Recognition of a NifU family protein by an antibody Fv

A glycine sits in a helix on the surface of this bacterial NifU family protein. Having no side chain, it leaves a low spot among aliphatic neighbors, with charged residues farther out.

Target sequence: MLAAVQEALDAIRPALQADGGDMRILSLDEINGVLDVELMGACGSCPMSTMTLKQGVERILKDRVEGLNEVRAKGIDFDVDPSGF

Starting Fv: VH: DVQLQESGPSLVKPSQTLSLTCSVTGDSYIGGLWSWIRKFPGNRLEYMGYVFIRSFTEYNPSLKSRISITRDTSKNQYYLDLNSVTTEDTATYYCANLDYDYWGQGTLVTVSA VL: DIVLTQSPATLSVTPGNSVSLSCRASQSVRNELHWYQQKSHESPRLLIKYATTLQSGIPSRFSGSGSGTDFTLSINSVETEDFGMYFCQQRKTTPYTFGGGTKLEIK

All structures here are computed, and every effect on binding is a judgment drawn from the modelled interface, not a measurement. Numbering is sequential along each chain; H: and L: mark the binder's heavy and light chains, and target residues have no prefix.

The glycine is G56. Initially H:F52 covers it and touches I12, L53, V57 and I60, while H:R54 pairs with D19, H:E58 with R64, and L:E32 with R59 and K62. Each mutant is built on and compared with the incumbent, the best design so far.

Grafting L to Q at position H:98 onto the starting design is predicted to improve its grip. The leucine has no steady contact, whereas glutamine lies against Q55 and hydrogen-bonds to the backbone of T52 and G56. An amide seems to suit this accessible backbone, although H:Y100 loses its bond to Q55. The substitution is kept.

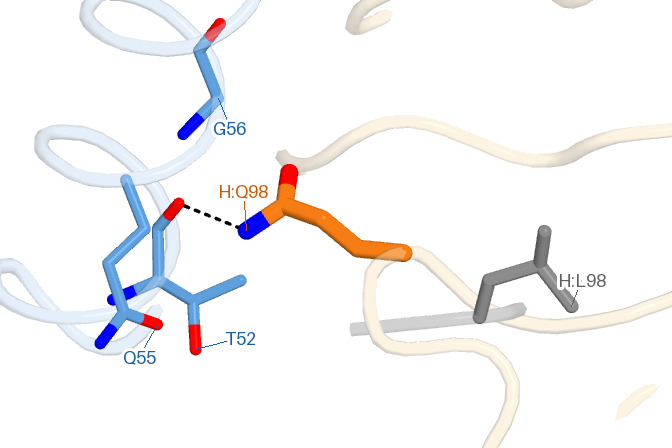
L to Q at H:98, with the old side chain gray, the new one orange, and target residues T52, Q55 and G56 blue. These views use one predicted model apiece and draw its polar contacts as dashes; the text follows the consensus of the predictions, so the two can differ.

In simulations, the mutant with F to Y at position H:52 and D to K at H:99 binds far less favorably than the incumbent. Tyrosine bonds to the L53 backbone and trades L16 for I12; either residue at H:99 only grazes Q55. Burying a hydroxyl may be costly, but the charge reversal could also contribute.

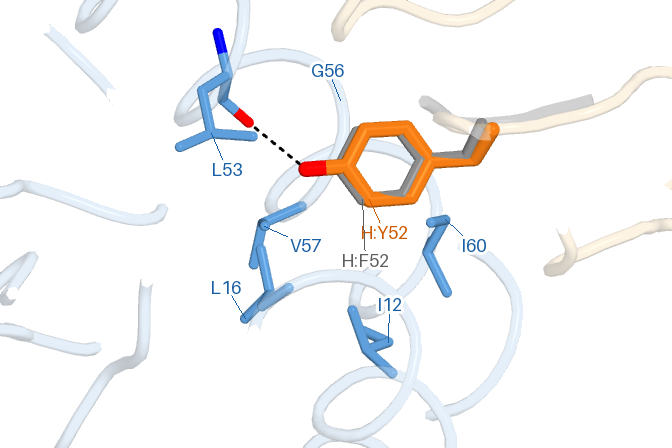
F to Y at H:52, among I12, L16, L53, G56, V57 and I60.

If I to L at position H:53 and Y to F at H:100 are tested together, they are expected to come out ahead. Leucine keeps L16 and L53 and adds A15, while H:100 has no steady contact in either form. A better aliphatic fit is plausible but not isolated. Both substitutions are carried forward.

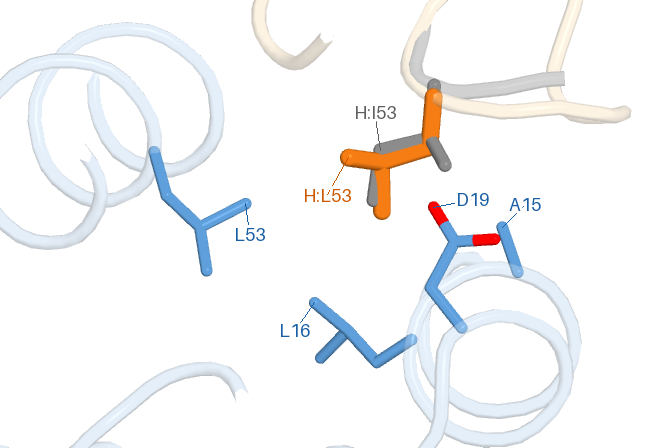
I to L at H:53, beside A15, L16, D19 and L53.

Combining Y to R at position H:29, F to I at H:56 and K to L at L:92 is predicted to leave the Fv far less able to bind. H:29 loses T52 and its bond to the S49 backbone. H:56 gains A15 but gives up A11 and R64, and L:92 stays peripheral. Losing either aromatic ring could be responsible.

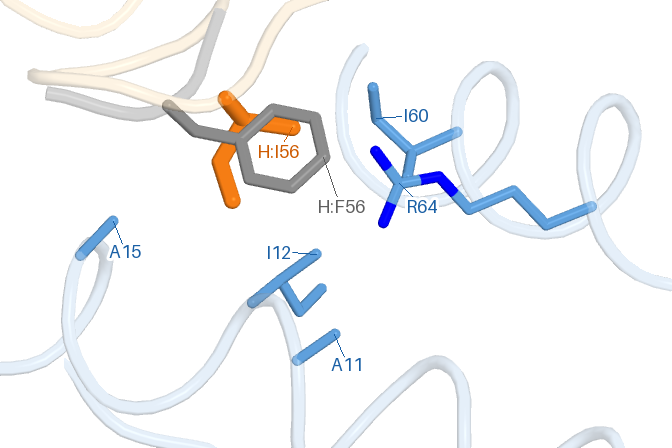
F to I at H:56, with A11, I12, A15, I60 and R64.

R to Y at position H:54 with F to T at H:56 probably leaves binding much weaker, as modelled. The salt bridge to D19 becomes a hydrogen bond, and threonine merely brushes A11, I12, I60 and R64, which phenylalanine covers. Both charge pairing and nonpolar coverage appear to suffer.

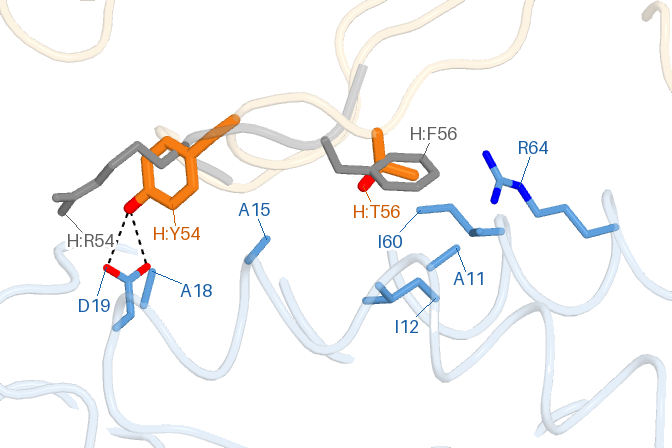
R to Y at H:54 and F to T at H:56, near A11, I12, D19, I60 and R64.

Against the target, the form with Y to N at position H:50 and S to N at H:55 is computed to perform worse than the incumbent. H:50 lets go of I60, L:Y96 loses its bond to D63, and H:E58 comes near that like-charged aspartate. New bonds from L:T94 to D63 apparently do not compensate. H:55 remains marginal.

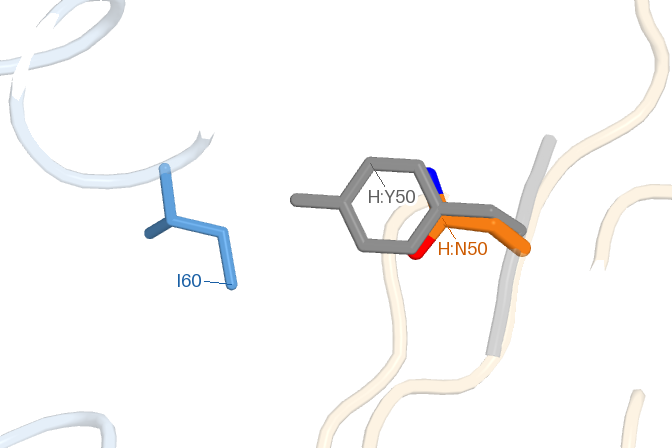
Y to N at H:50, shown with I60.

Grafting Y to H at position H:50 onto the incumbent greatly loosens its predicted grip. Again the I60 contact disappears and H:E58 approaches D63. This lone substitution suggests that the larger ring both reaches I60 and helps keep the two acids apart.

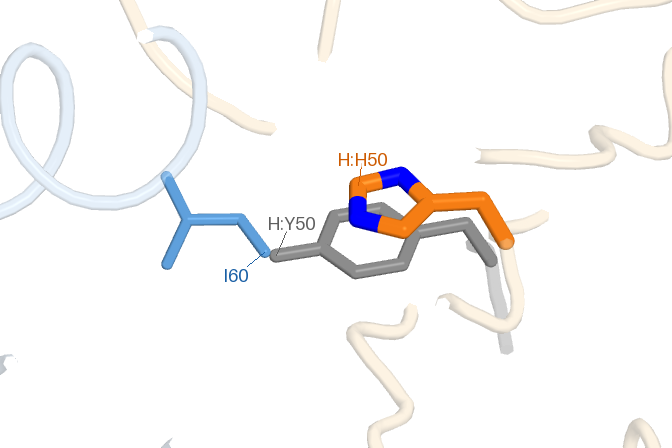
Y to H at H:50, shown with I60.

In simulations, the mutant with Y to F at position H:29, F to I at H:52 and L to V at H:53 binds far less favorably. The old residues touch S49, T52 and the nonpolar patch around G56. The mutant cannot be placed reliably on the target, so its contacts offer no explanation.

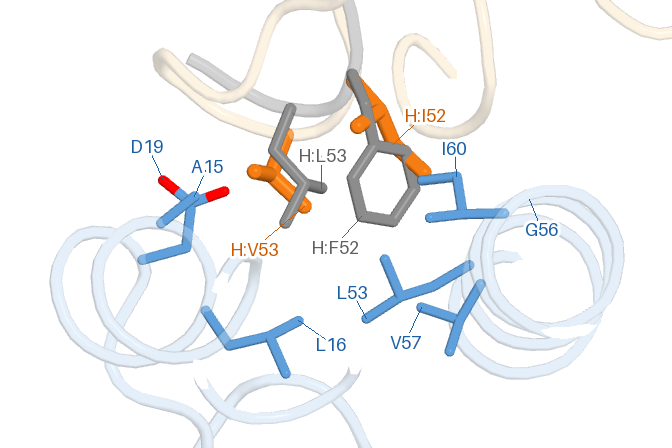
F to I at H:52 and L to V at H:53, with A15, L16, L53, G56 and I60.

If E to Y at position H:58 and R to Q at L:91 are tested, the prediction is a tie with the incumbent. The salt bridge to R64 goes, but a like-charge encounter with R59 becomes a hydrogen bond. These effects may cancel, and neither substitution is kept.

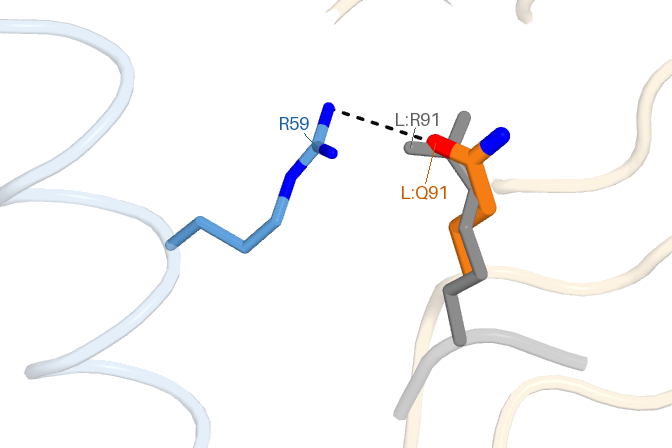
R to Q at L:91, beside R59.

S to G at position H:55 is expected to leave the Fv about as able to bind. Serine only skims A15, and glycine has no steady contact. A new salt bridge from H:R71 to D19 brings no evident benefit, and the incumbent stays.

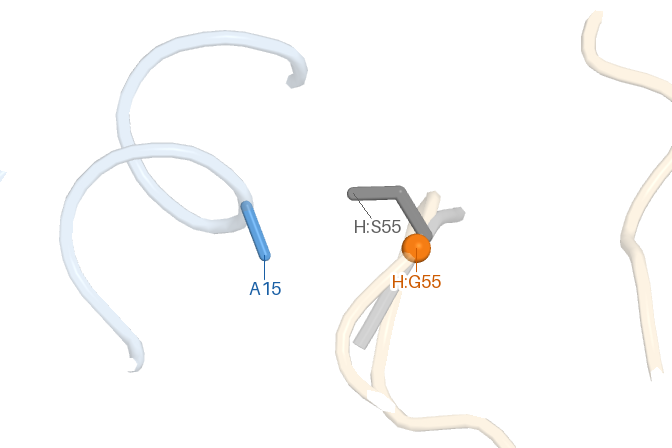
S to G at H:55, shown with A15.

Together, G to A at position H:32, L to I at H:33 and R to K at L:30 probably tighten binding, as modelled. Where glycine hardly reaches T52, alanine rests on M48 and L53. Isoleucine adds I60 to G56 and R59, lysine turns a glancing contact into a hydrogen bond with N69, and H:I30 settles on P47 and M48. Fuller packing may help, though no one substitution can be credited. All three enter the incumbent.

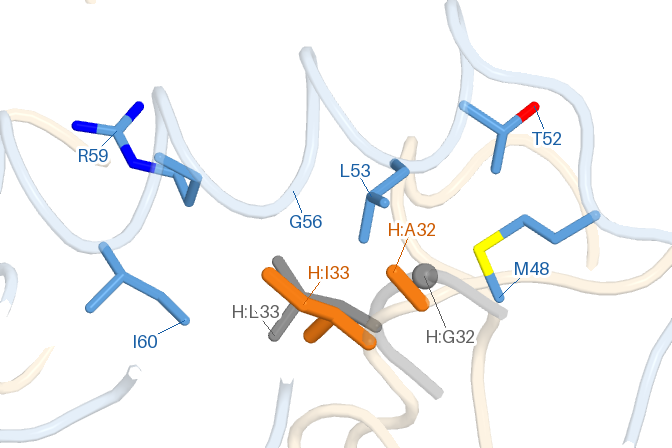
G to A at H:32 and L to I at H:33, with M48, L53, G56, R59 and I60.

The form with Y to L at position H:50, F to I at H:56 and Y to K at L:96 is computed to perform worse against the target. H:50 nearly loses I60, and H:56 gains A15 but drops A11, I12 and R64. At L:96, hydrogen bonds to R59 and D63 give way to a positive charge beside R59. Any of these could hurt.

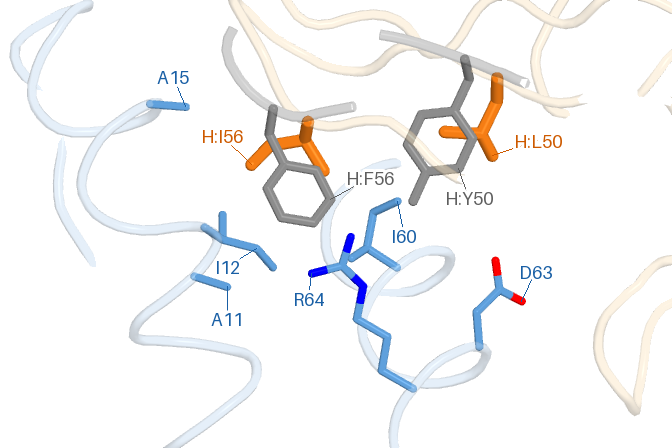
Y to L at H:50 and F to I at H:56, near A11, I12, A15, I60 and R64.

Grafting R to K at position H:54 onto the incumbent leaves its predicted grip essentially unchanged. Lysine keeps the D19 salt bridge without arginine's bond to S45, suggesting that the charge matters more. Arginine is retained.

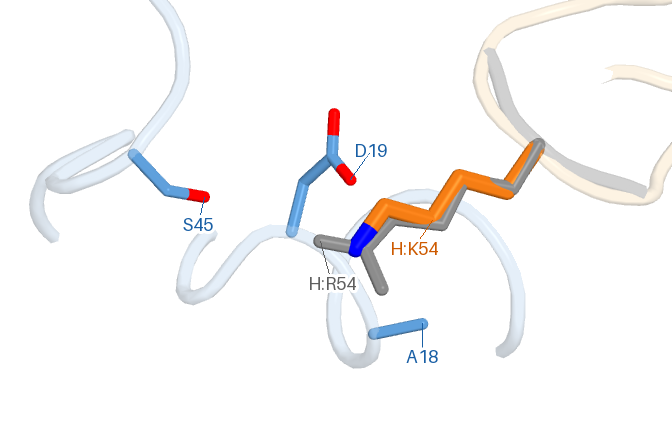
R to K at H:54, with A18, D19 and S45.

In simulations, the mutant with I to H at position H:33 and Q to D at H:98 binds far less favorably. Histidine touches the same residues as isoleucine, but H:98 exchanges its bond to the T52 backbone for one from its own backbone to R59. H:A32 loses L53 and L:K30 loses N69, though H:D99 now pairs with R59. A polar ring may suit this patch poorly, and a carboxylate cannot replace an amide as a donor.

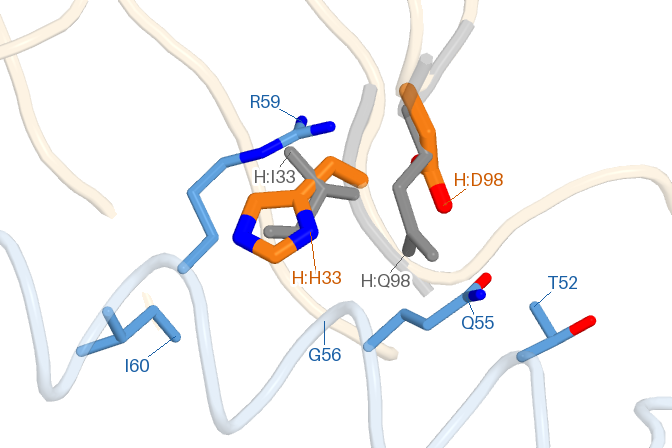
I to H at H:33 and Q to D at H:98, with T52, Q55, G56, R59 and I60.

If I to W at position H:33, F to V at H:52 and R to A at H:54 are tested, they are expected to fall far behind. No trustworthy arrangement of the complex emerges. Crowding near G56, loss of the central ring and loss of the D19 salt bridge are therefore only conjectures.

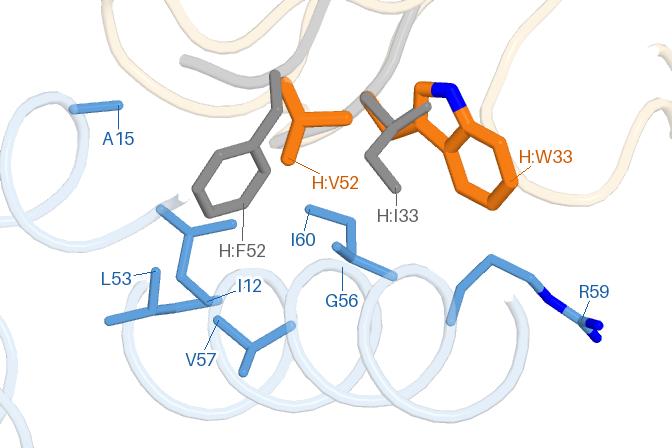
I to W at H:33 and F to V at H:52, with I12, L53, G56, R59 and I60.

G to S at position H:31 is predicted to leave the Fv about as able to bind. Both residues only graze M48 and T52, while H:Y29 takes over P47 and M48 from H:I30, apparently an even exchange. Glycine stays.

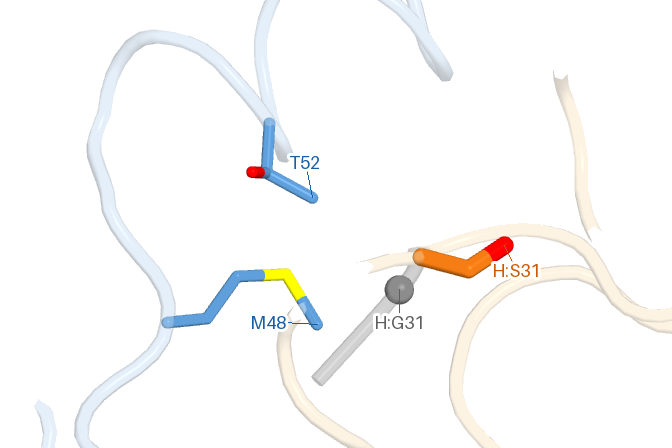
G to S at H:31, beside M48 and T52.

The best design overall carries H:A32, H:I33, H:L53, H:Q98, H:F100 and L:K30. It is predicted to bind far better than the start, with moderate confidence in the modelled interface.

Final Fv: VH: DVQLQESGPSLVKPSQTLSLTCSVTGDSYIGAIWSWIRKFPGNRLEYMGYVFLRSFTEYNPSLKSRISITRDTSKNQYYLDLNSVTTEDTATYYCANQDFDYWGQGTLVTVSA VL: DIVLTQSPATLSVTPGNSVSLSCRASQSVKNELHWYQQKSHESPRLLIKYATTLQSGIPSRFSGSGSGTDFTLSINSVETEDFGMYFCQQRKTTPYTFGGGTKLEIK

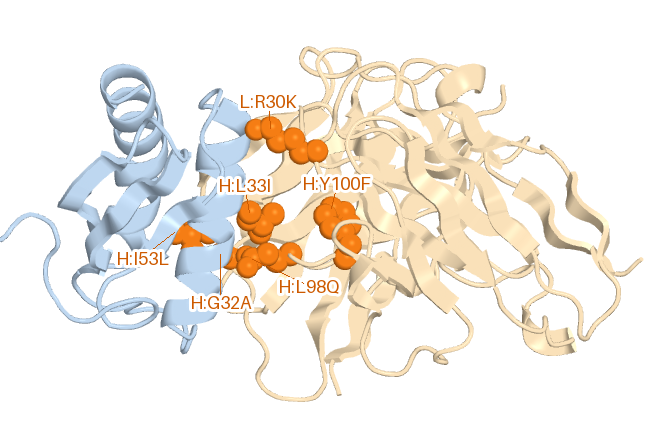
The final complex, with the target pale blue, the binder pale orange and side chains that differ from the start as orange spheres.

The predictions favor a closely fitted nonpolar center: phenylalanine at H:52 over G56, aromatic rings at H:50 and H:56 against I60, and aliphatic side chains at H:32, H:33 and H:53 spanning A15, L16, M48, L53 and I60. Around it they favor an amide at H:98 for the T52 backbone and a positive charge at H:54 for D19. The preferred light chain offers L:K30 to N69, L:E32 to R59 and K62, and L:Y96 to R59 and D63. H:31 and H:55 tolerate an exchange of glycine and serine.

They disfavor replacing H:Y50 with side chains that fall short of I60. On the less certain evidence of combined substitutions, they also disfavor removing the rings at H:52 or H:56, adding a hydroxyl at H:52, and placing a ring at H:33, an acid at H:98 or a positive charge at L:96 beside R59.